Substitutions in a minibinder against a bacterial CMD domain protein

Target, a bacterial CMD domain protein: MTIFETTALQISGISETSKIGKIISKRSEIFKMSQKAENSVIFPRVCGAFPHELRAWIACYISKKANHIKLANKFLKNANKNATWTNPNCNTKIDLKILISFVDKVSNNTKDVEAKDITILQKAGLADEDIVRLCQLIAFVSFQIRVITGLELVNRGKNE

Starting binder: GKAELEKKIKAVIEFLRDLGFKFNENEDLEIEIIEELKEEEDDEEEKEELEEIAKELEALYKEYKEDGFEKVIKAFKKDAKKKK

Computed backbone of the complex, before any changes:
């Protein structure tokens, strides 16, 4: 897999043969490590409460709310918001409205996050480990949107 | 237990630190691209536009660094204290 197949460079529209692409090739490790981080939060080997399809749906949702439609569509290909929460130690399925509310707050109103938000998820059936993983997913998607936005700015400058 | 919860909190902190490092590396790269494009450009209007793009990049990266997810970490720590 070349770095030009990574999410960041595909969505930014930067080709390997372009002038910008040739400069980027000098720093290829940056994109390899970011893609590993993406894979670890979207496609972990151990899903816990969040199967891959639900993780992708959450990433799509965050991207869409940030008005990054290309990235949202990329995640949509693997997304299913109705994917079942499958923690064998929990008898309850998380209410999707509770999940969405937390995702919105962490991604768009981060300064308002408080301990009661964690408690609500715990009462809905999430273990602390799963809540940690959810926070990592949200943080990564927020990071990725900004990196891609920056690359798009750079690429627009070249096209002008 | 408490030791297990503290391990989970540490994992979030380490993940966020790693994202911060990656974010800085991307910022450095994007500024480097702008500088190389300016060096090869003869048109003063295009150079000025590249300078404006660099300013937009700096503002974009500053915004993320200020968000930081510190409130999320504090929420976890405070929730842990409520259990004991």
């Amino acid at each position: 897999m070349t770095i030009f197949e990574t999410t960041a460079l595909q969505i930014s529209g930067i080709s390997e043969t372009s002038k910008i692409g040739k400069i980027i090739s000098k720093r290829s490790e940056i994109f390899k490590m970011s893609q590993k981080a993406e894979n670890s939060v979207i496609f972990p080997r151990v899903c816990g409460a969040f199967p891959h399809e639900l993780r992708a749906w959450i990433a799509c949702y965050i991207s869409k709310k940030a008005n990054h439609i290309k990235l949202a569509n990329k995640f949509l290909k693997n997304a299913n918001k109705n994917a079942t929460w499958t923690n064998p130690n929990c008898n309850t399925k998380i209410d999707l409205k509770i999940l969405i509310s937390f995702v919105d707050k962490v991604s768009n109103n981060t300064k308002d996050v408080e301990a009661k938000d964690i408690t609500i998820l715990q009462k809905a059936g999430l273990a602390d480990e799963d809540i940690v993983r959810l926070c990592q997913l949200i943080a990564f998607v927020s990071f990725q949107i900004r990196v891609i936005t920056g690359l798009e700015l750079v690429n627009r400058g070249k096209n002008e | 237990g408490k030791a297990e919860l503290e391990k989970k909190i540490k994992a979030v902190i380490e993940f966020l630190r790693d994202l911060g490092f990656k974010f800085n590396e991307n910022e450095d790269l994007e500024i480097e691209i702008i500088e190389e494009l300016k060096e090869e450009e003869d048109d003063e209007e295009e150079k000025e536009e590249l300078e404006e793009i660099a300013k937009e990049l700096e503002a974009l990266y500053k915004e993320y660094k200020e968000d930081g997810f510190e409130k999320v970490i504090k929420a976890f720590k405070k929730d842990a204290k409520k259990k004991k």

All structures and outcomes came from comparing computed predictions, and none was measured.

1. The first variant changed binder leucine 19 to valine and phenylalanine 23 to lysine, both in helix 1. Leu19 had rested on target Ala139, Phe140 and Phe143, and Phe23 on target Phe143, Arg146 and Val147. Carrying both substitutions, the binder was predicted to bind far worse than its parent, the starting design. No reliable pose emerged. Shortening one side chain and placing a charge beside this largely nonpolar patch could each have hurt.

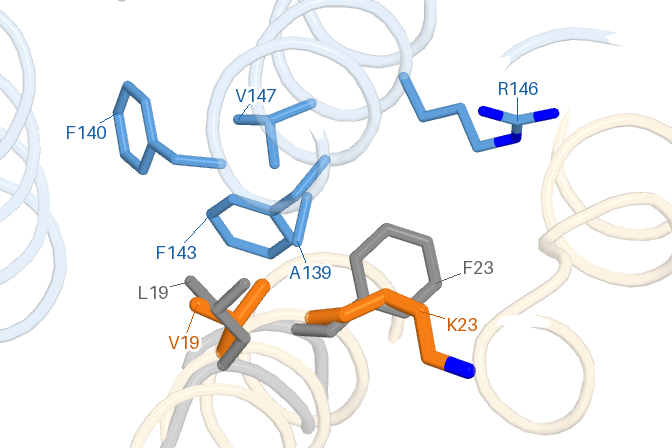
Leucine 19 to valine and phenylalanine 23 to lysine, with old side chains gray, new ones orange, and target residues including Phe140, Phe143 and Arg146 blue. In every panel, a dashed line is a polar contact in that particular model; some don't hold up in repeat predictions, and the text doesn't count them.

2. Binder lysine 22 and glutamate 30, in helix 1, were both changed to glutamine. Lys22 had touched target Met33, Ser34 and Phe143, while Glu30 had lain against target Gly150, Leu151 and Val154, hydrogen bonding to the Leu151 backbone. Next to the parent, this variant was predicted to bind better. The glutamines kept much the same neighbors, with Gln22 hydrogen bonding to the target backbone at Ser34 and Gln30 at Val147. Binder Glu25 also gained a salt bridge to target Arg27. Neutral amides probably cost less to bury than charges, though neither substitution was tested alone. This variant became the parent.

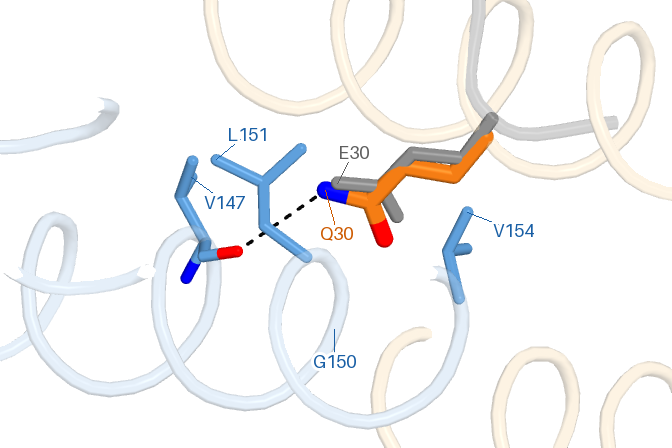
Glutamate 30 to glutamine, with target Val147, Gly150, Leu151 and Val154.

3. In helix 2, binder glutamate 46, which had contacted target Lys158, was changed to lysine. What was modeled here was a charge reversal, and it appeared to leave binding about the same. Lys46 only grazed target Glu160, perhaps too loosely for the opposite charges to matter. The parent was retained.

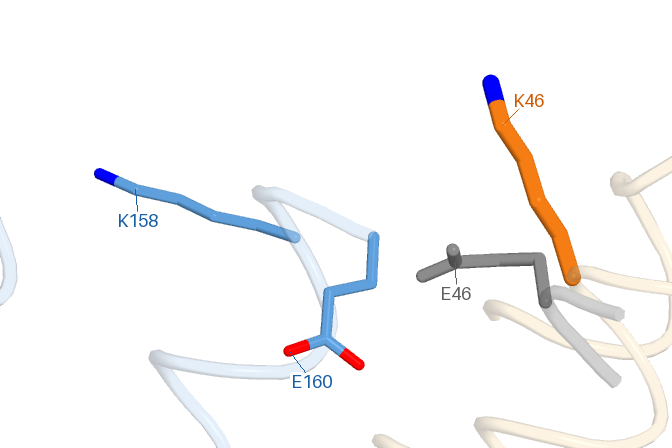
Glutamate 46 to lysine, with target Lys158 and Glu160.

4. Binder phenylalanine 23 was changed to alanine, removing the helix 1 ring that had met target Phe143, Arg146 and Val147. With alanine introduced, predicted affinity rose. Ala23 touched only target Phe143, while binder Ala75 picked up target Ile118. The ring may have crowded the interface, so that a small, uncharged replacement let the helices settle more comfortably. Ala23 was carried forward.

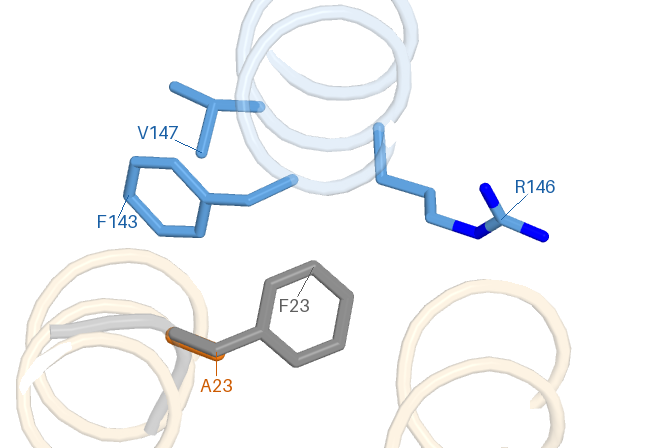
Phenylalanine 23 to alanine, with target Phe143, Arg146 and Val147.

5. Early in helix 1, binder lysine 8, which had leaned on target Glu129, was changed to glutamine. This variant's computed binding was on par with the parent's. Gln8 kept the same contact, suggesting that the positive charge contributed little. The substitution was not kept.

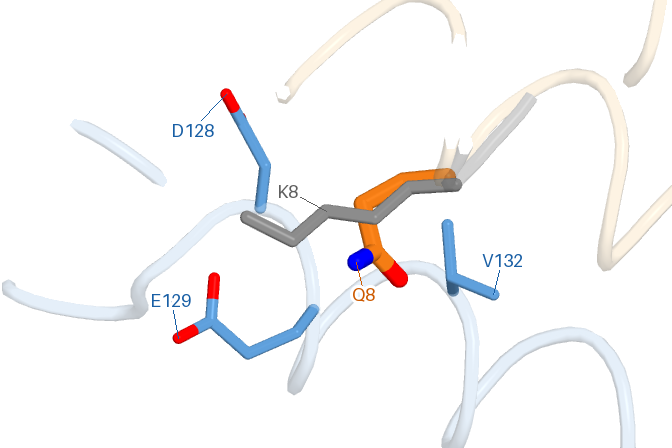
Lysine 8 to glutamine, with target Asp128, Glu129 and Val132.

6. This variant changed binder leucine 37 to asparagine in helix 1 and lysine 82 to methionine in helix 3. Leu37 had packed against target Lys19, Ile20 and Lys158, and Lys82 had hydrogen bonded to target Thr119. As a result of the pair, predicted affinity decreased sharply. The binder could not be placed with confidence, so its new contacts were unknown. A short, polar asparagine might poorly replace leucine against isoleucine and the lysines' hydrocarbon stems, but this variant alone could not separate the two substitutions. Both were dropped.

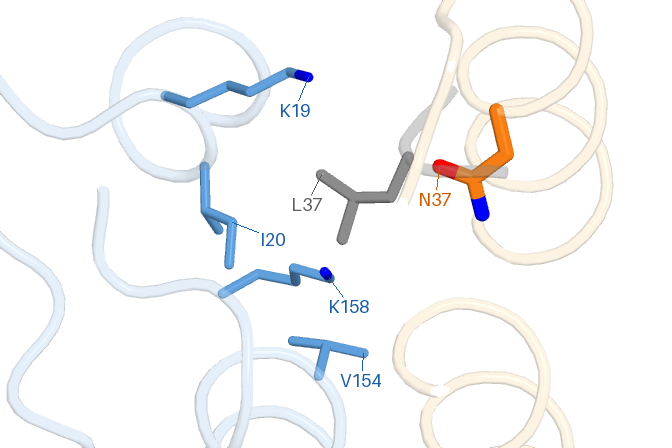
Leucine 37 to asparagine, overlaid on the parent's pose, with target Lys19, Ile20, Val154 and Lys158.

7. Binder lysine 78, which had sat against target Ala115 from helix 3, was changed to methionine. Carrying it, the binder was expected to bind much like the parent. Met78 made only glancing contact with that alanine, so its nonpolar side chain apparently found little to cover. The parent stayed.

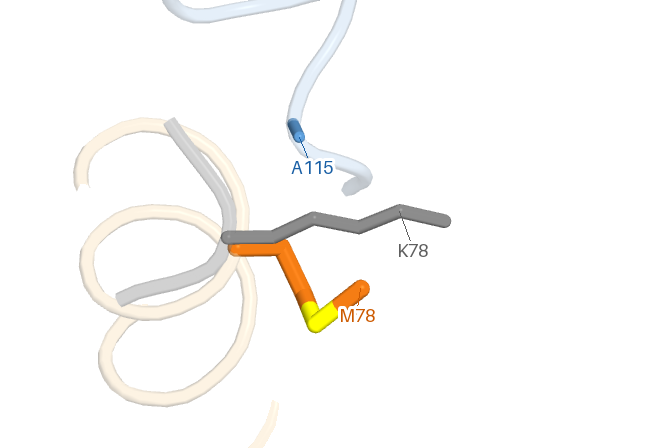
Lysine 78 to methionine, with target Ala115.

8. Binder lysine 82 was changed to methionine alone, replacing the hydrogen bond partner of target Thr119. Next to the parent, the variant bound about equally well in the prediction, and it was set aside. Met82 had no lasting target contact. The hydrogen bond thus seemed dispensable, which pointed to binder Asn37 as the likely cause of the loss in variant 6.

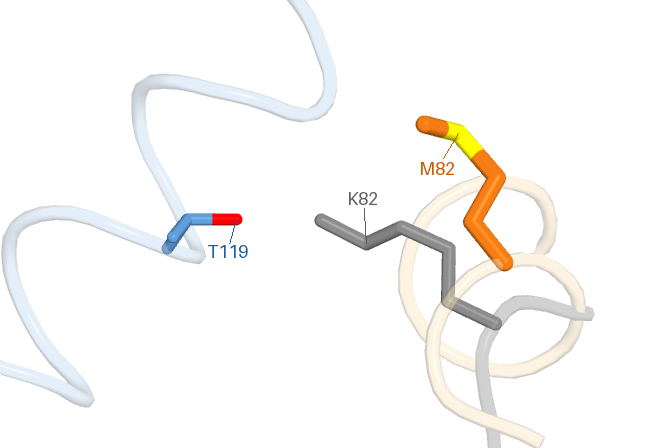
Lysine 82 to methionine, with target Thr119.

9. Binder glutamate 41 was changed to isoleucine and phenylalanine 69 to tyrosine. Glu41, in a loop, had lacked a consistent partner, while Phe69, in helix 3, had nestled among target Val106, Thr110, Ala139 and Ser142. The modeled pair appeared to leave binding essentially unaffected. Ile41 brushed target Lys158, and Tyr69 kept all the ring's partners except Ser142. Retaining an aromatic ring probably preserved the packing. Neither substitution was adopted.

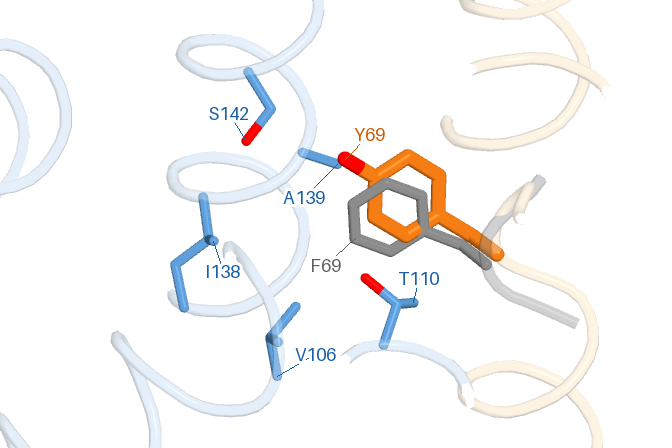
Phenylalanine 69 to tyrosine, with target Val106, Thr110, Ala139 and Ser142.

10. In helix 1, binder leucine 29 was changed to methionine and glutamine 30 to tryptophan. Leu29 had touched target Arg27, Ile30 and Phe31, while Gln30 had bonded to the target's Val147 backbone and covered its Gly150, Leu151 and Val154. With these introduced, predicted affinity fell steeply. Met29 kept its neighbors, but Trp30 lost the hydrogen bond and the Val154 contact. Tryptophan, probably too bulky so near the target helix, was the likelier cause, though it was not isolated. The parent was retained.

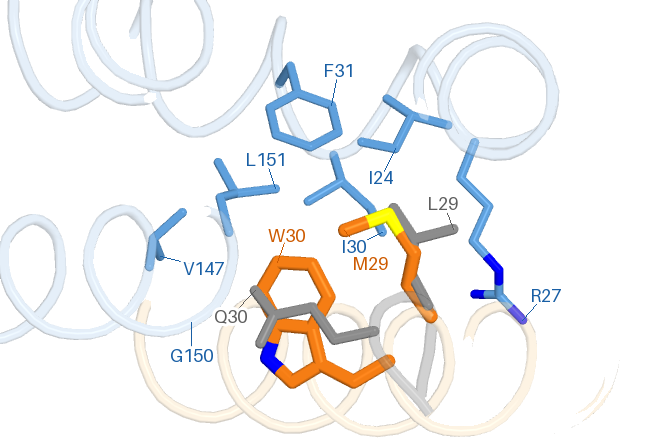
Leucine 29 to methionine and glutamine 30 to tryptophan, with target Arg27, Ile30, Phe31, Val147, Gly150 and Leu151.

11. Binder tyrosine 61, in helix 2, and phenylalanine 69 were both changed to arginine. Tyr61 had skimmed target Arg146 and Val147, and Phe69 had occupied the patch around target Val106, Thr110, Ala139 and Ser142. This variant's computed binding was far weaker than the parent's. Arg61 made no stable contact, and Arg69 retained only target Ala139. Lost aromatic packing was a plausible cause, although added positive charge near target Arg146 may also have contributed. Both were discarded.

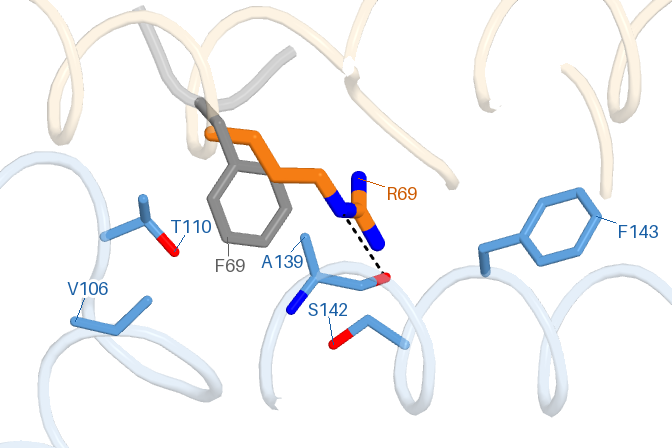
Phenylalanine 69 to arginine, with target Val106, Thr110, Ala139 and Ser142.

12. This variant changed binder tyrosine 64 to phenylalanine in helix 2 and aspartate 79 to leucine in helix 3. Tyr64 had rested on target Phe143 and Arg146. Asp79 had touched target Ile118 and hydrogen bonded to target Gln122, close to the like charge of target Asp128. After these substitutions, predicted affinity held. Phe64 kept its partners and added target Ser142, while Leu79 lay against target Ala115 and Ile118. New packing and reduced repulsion may have offset the lost hydrogen bond. The parent stayed.

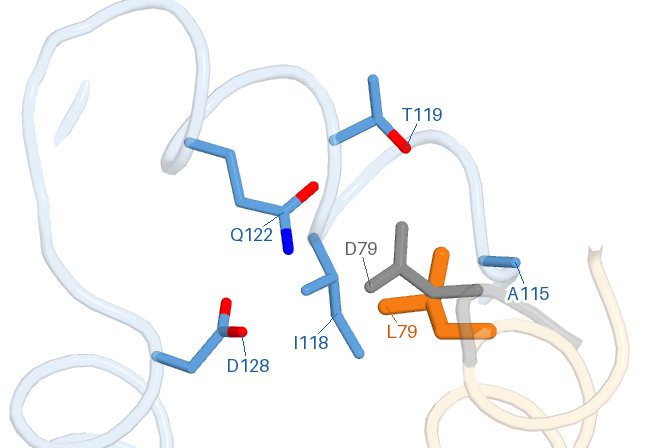
Aspartate 79 to leucine, with target Ala115, Ile118, Gln122 and Asp128.

13. Binder glutamine 22, which had touched target Met33 and Phe143 and bonded to the target's Ser34 backbone, was changed to arginine. Carrying Arg22, the binder was predicted to bind like the parent. The packing remained without the hydrogen bond, suggesting that neither that bond nor a neutral side chain was essential here. Gln22 was retained.

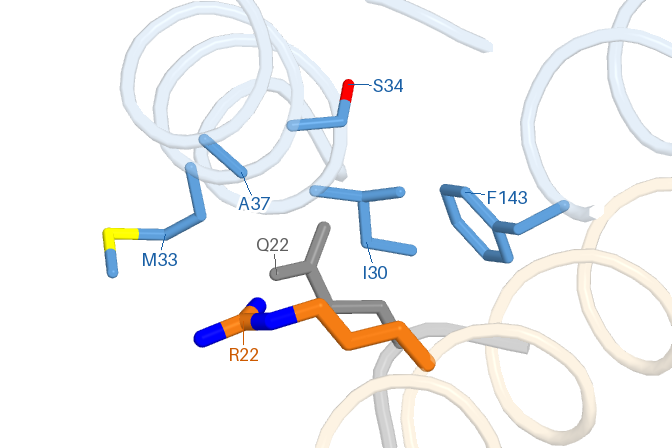
Glutamine 22 to arginine, with target Met33, Ser34 and Phe143.

14. In helix 2, binder glutamate 46 was changed to lysine and aspartate 67 to isoleucine. The old residues had only just reached target Gly157 and Thr110, respectively. Next to the parent, this variant was predicted to bind better. Lys46 hydrogen bonded to the target backbone at Gly157 and Glu160, and Ile67 settled against target Thr110. Binder Glu63 also gained a salt bridge to target Arg146. Since Lys46 alone had made little difference in an earlier parent, the gain may have come from nonpolar packing by Ile67 or from the combination. Both were carried forward.

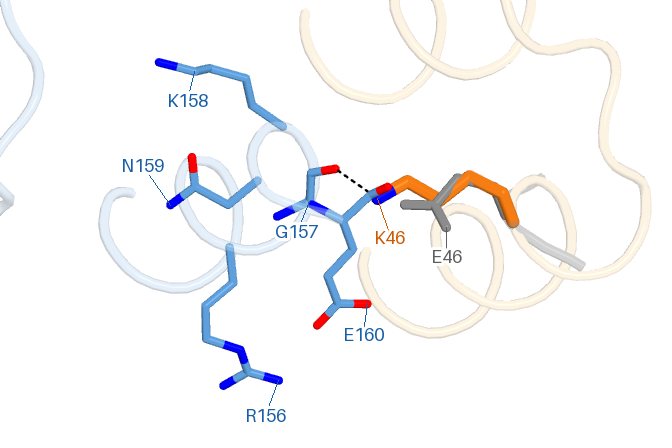
Glutamate 46 to lysine, with target Gly157, Lys158 and Glu160.

15. Binder leucine 5, which had lain against target Asp128 near the start of helix 1, was changed to lysine. The modeled substitution appeared to leave binding about the same. Lys5 scarcely reached the aspartate and formed no salt bridge, perhaps because water competed for both charges. It was not kept.

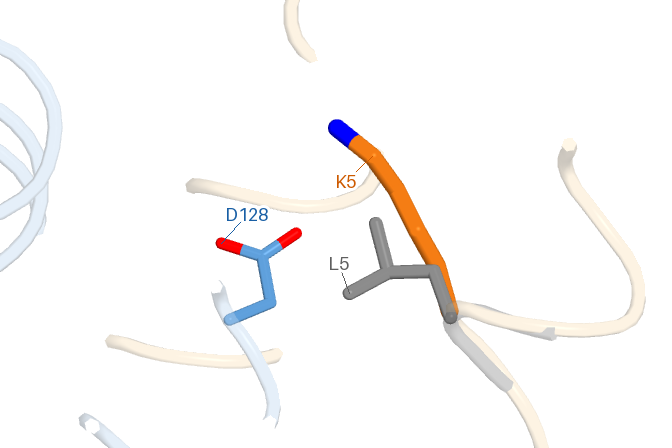
Leucine 5 to lysine, with target Asp128.

The best design was variant 14, which carried binder Gln22, Ala23, Gln30, Lys46 and Ile67. It was predicted to bind far better than the starting design, with a confidently modeled interface.

Final binder: GKAELEKKIKAVIEFLRDLGFQANENEDLQIEIIEELKEEEDDEEKKEELEEIAKELEALYKEYKEIGFEKVIKAFKKDAKKKK

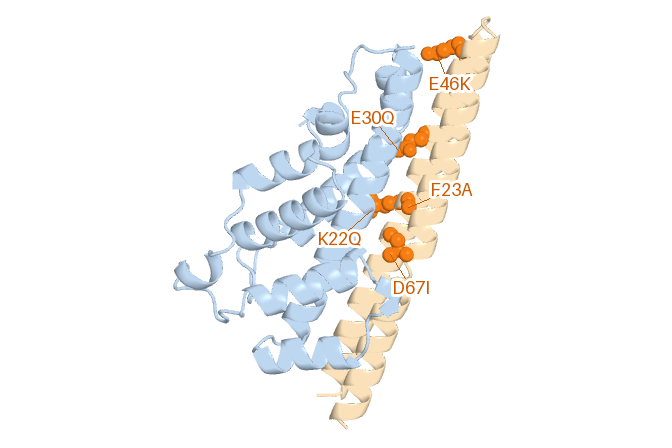
The final complex, with the target pale blue, the binder pale orange and side chains that differ from the start as orange spheres.

Overall, the predictions favored a largely nonpolar binding face. Binder Phe15 and Leu19 covered the region around target Phe140, binder Leu29 and Ile33 met target Phe31 and Ile24, and binder Leu57 and Phe76 met target Leu153 and Ile131, though none was varied alone. Among the tested binder positions, the predictions favored a small residue at 23, a hydrogen-bonding amide at 30, leucine at 37 and aromatic rings at 64 and 69. They accepted glutamine or arginine at 22 and favored isoleucine at 67 together with lysine at 46. Positions 5, 8, 78 and 82 tolerated substitution without gain. The changes to avoid, each inferred from a paired substitution, were valine at 19 with lysine at 23, a bulky ring at 30, a short polar side chain at 37, and arginines replacing the rings at 61 and 69.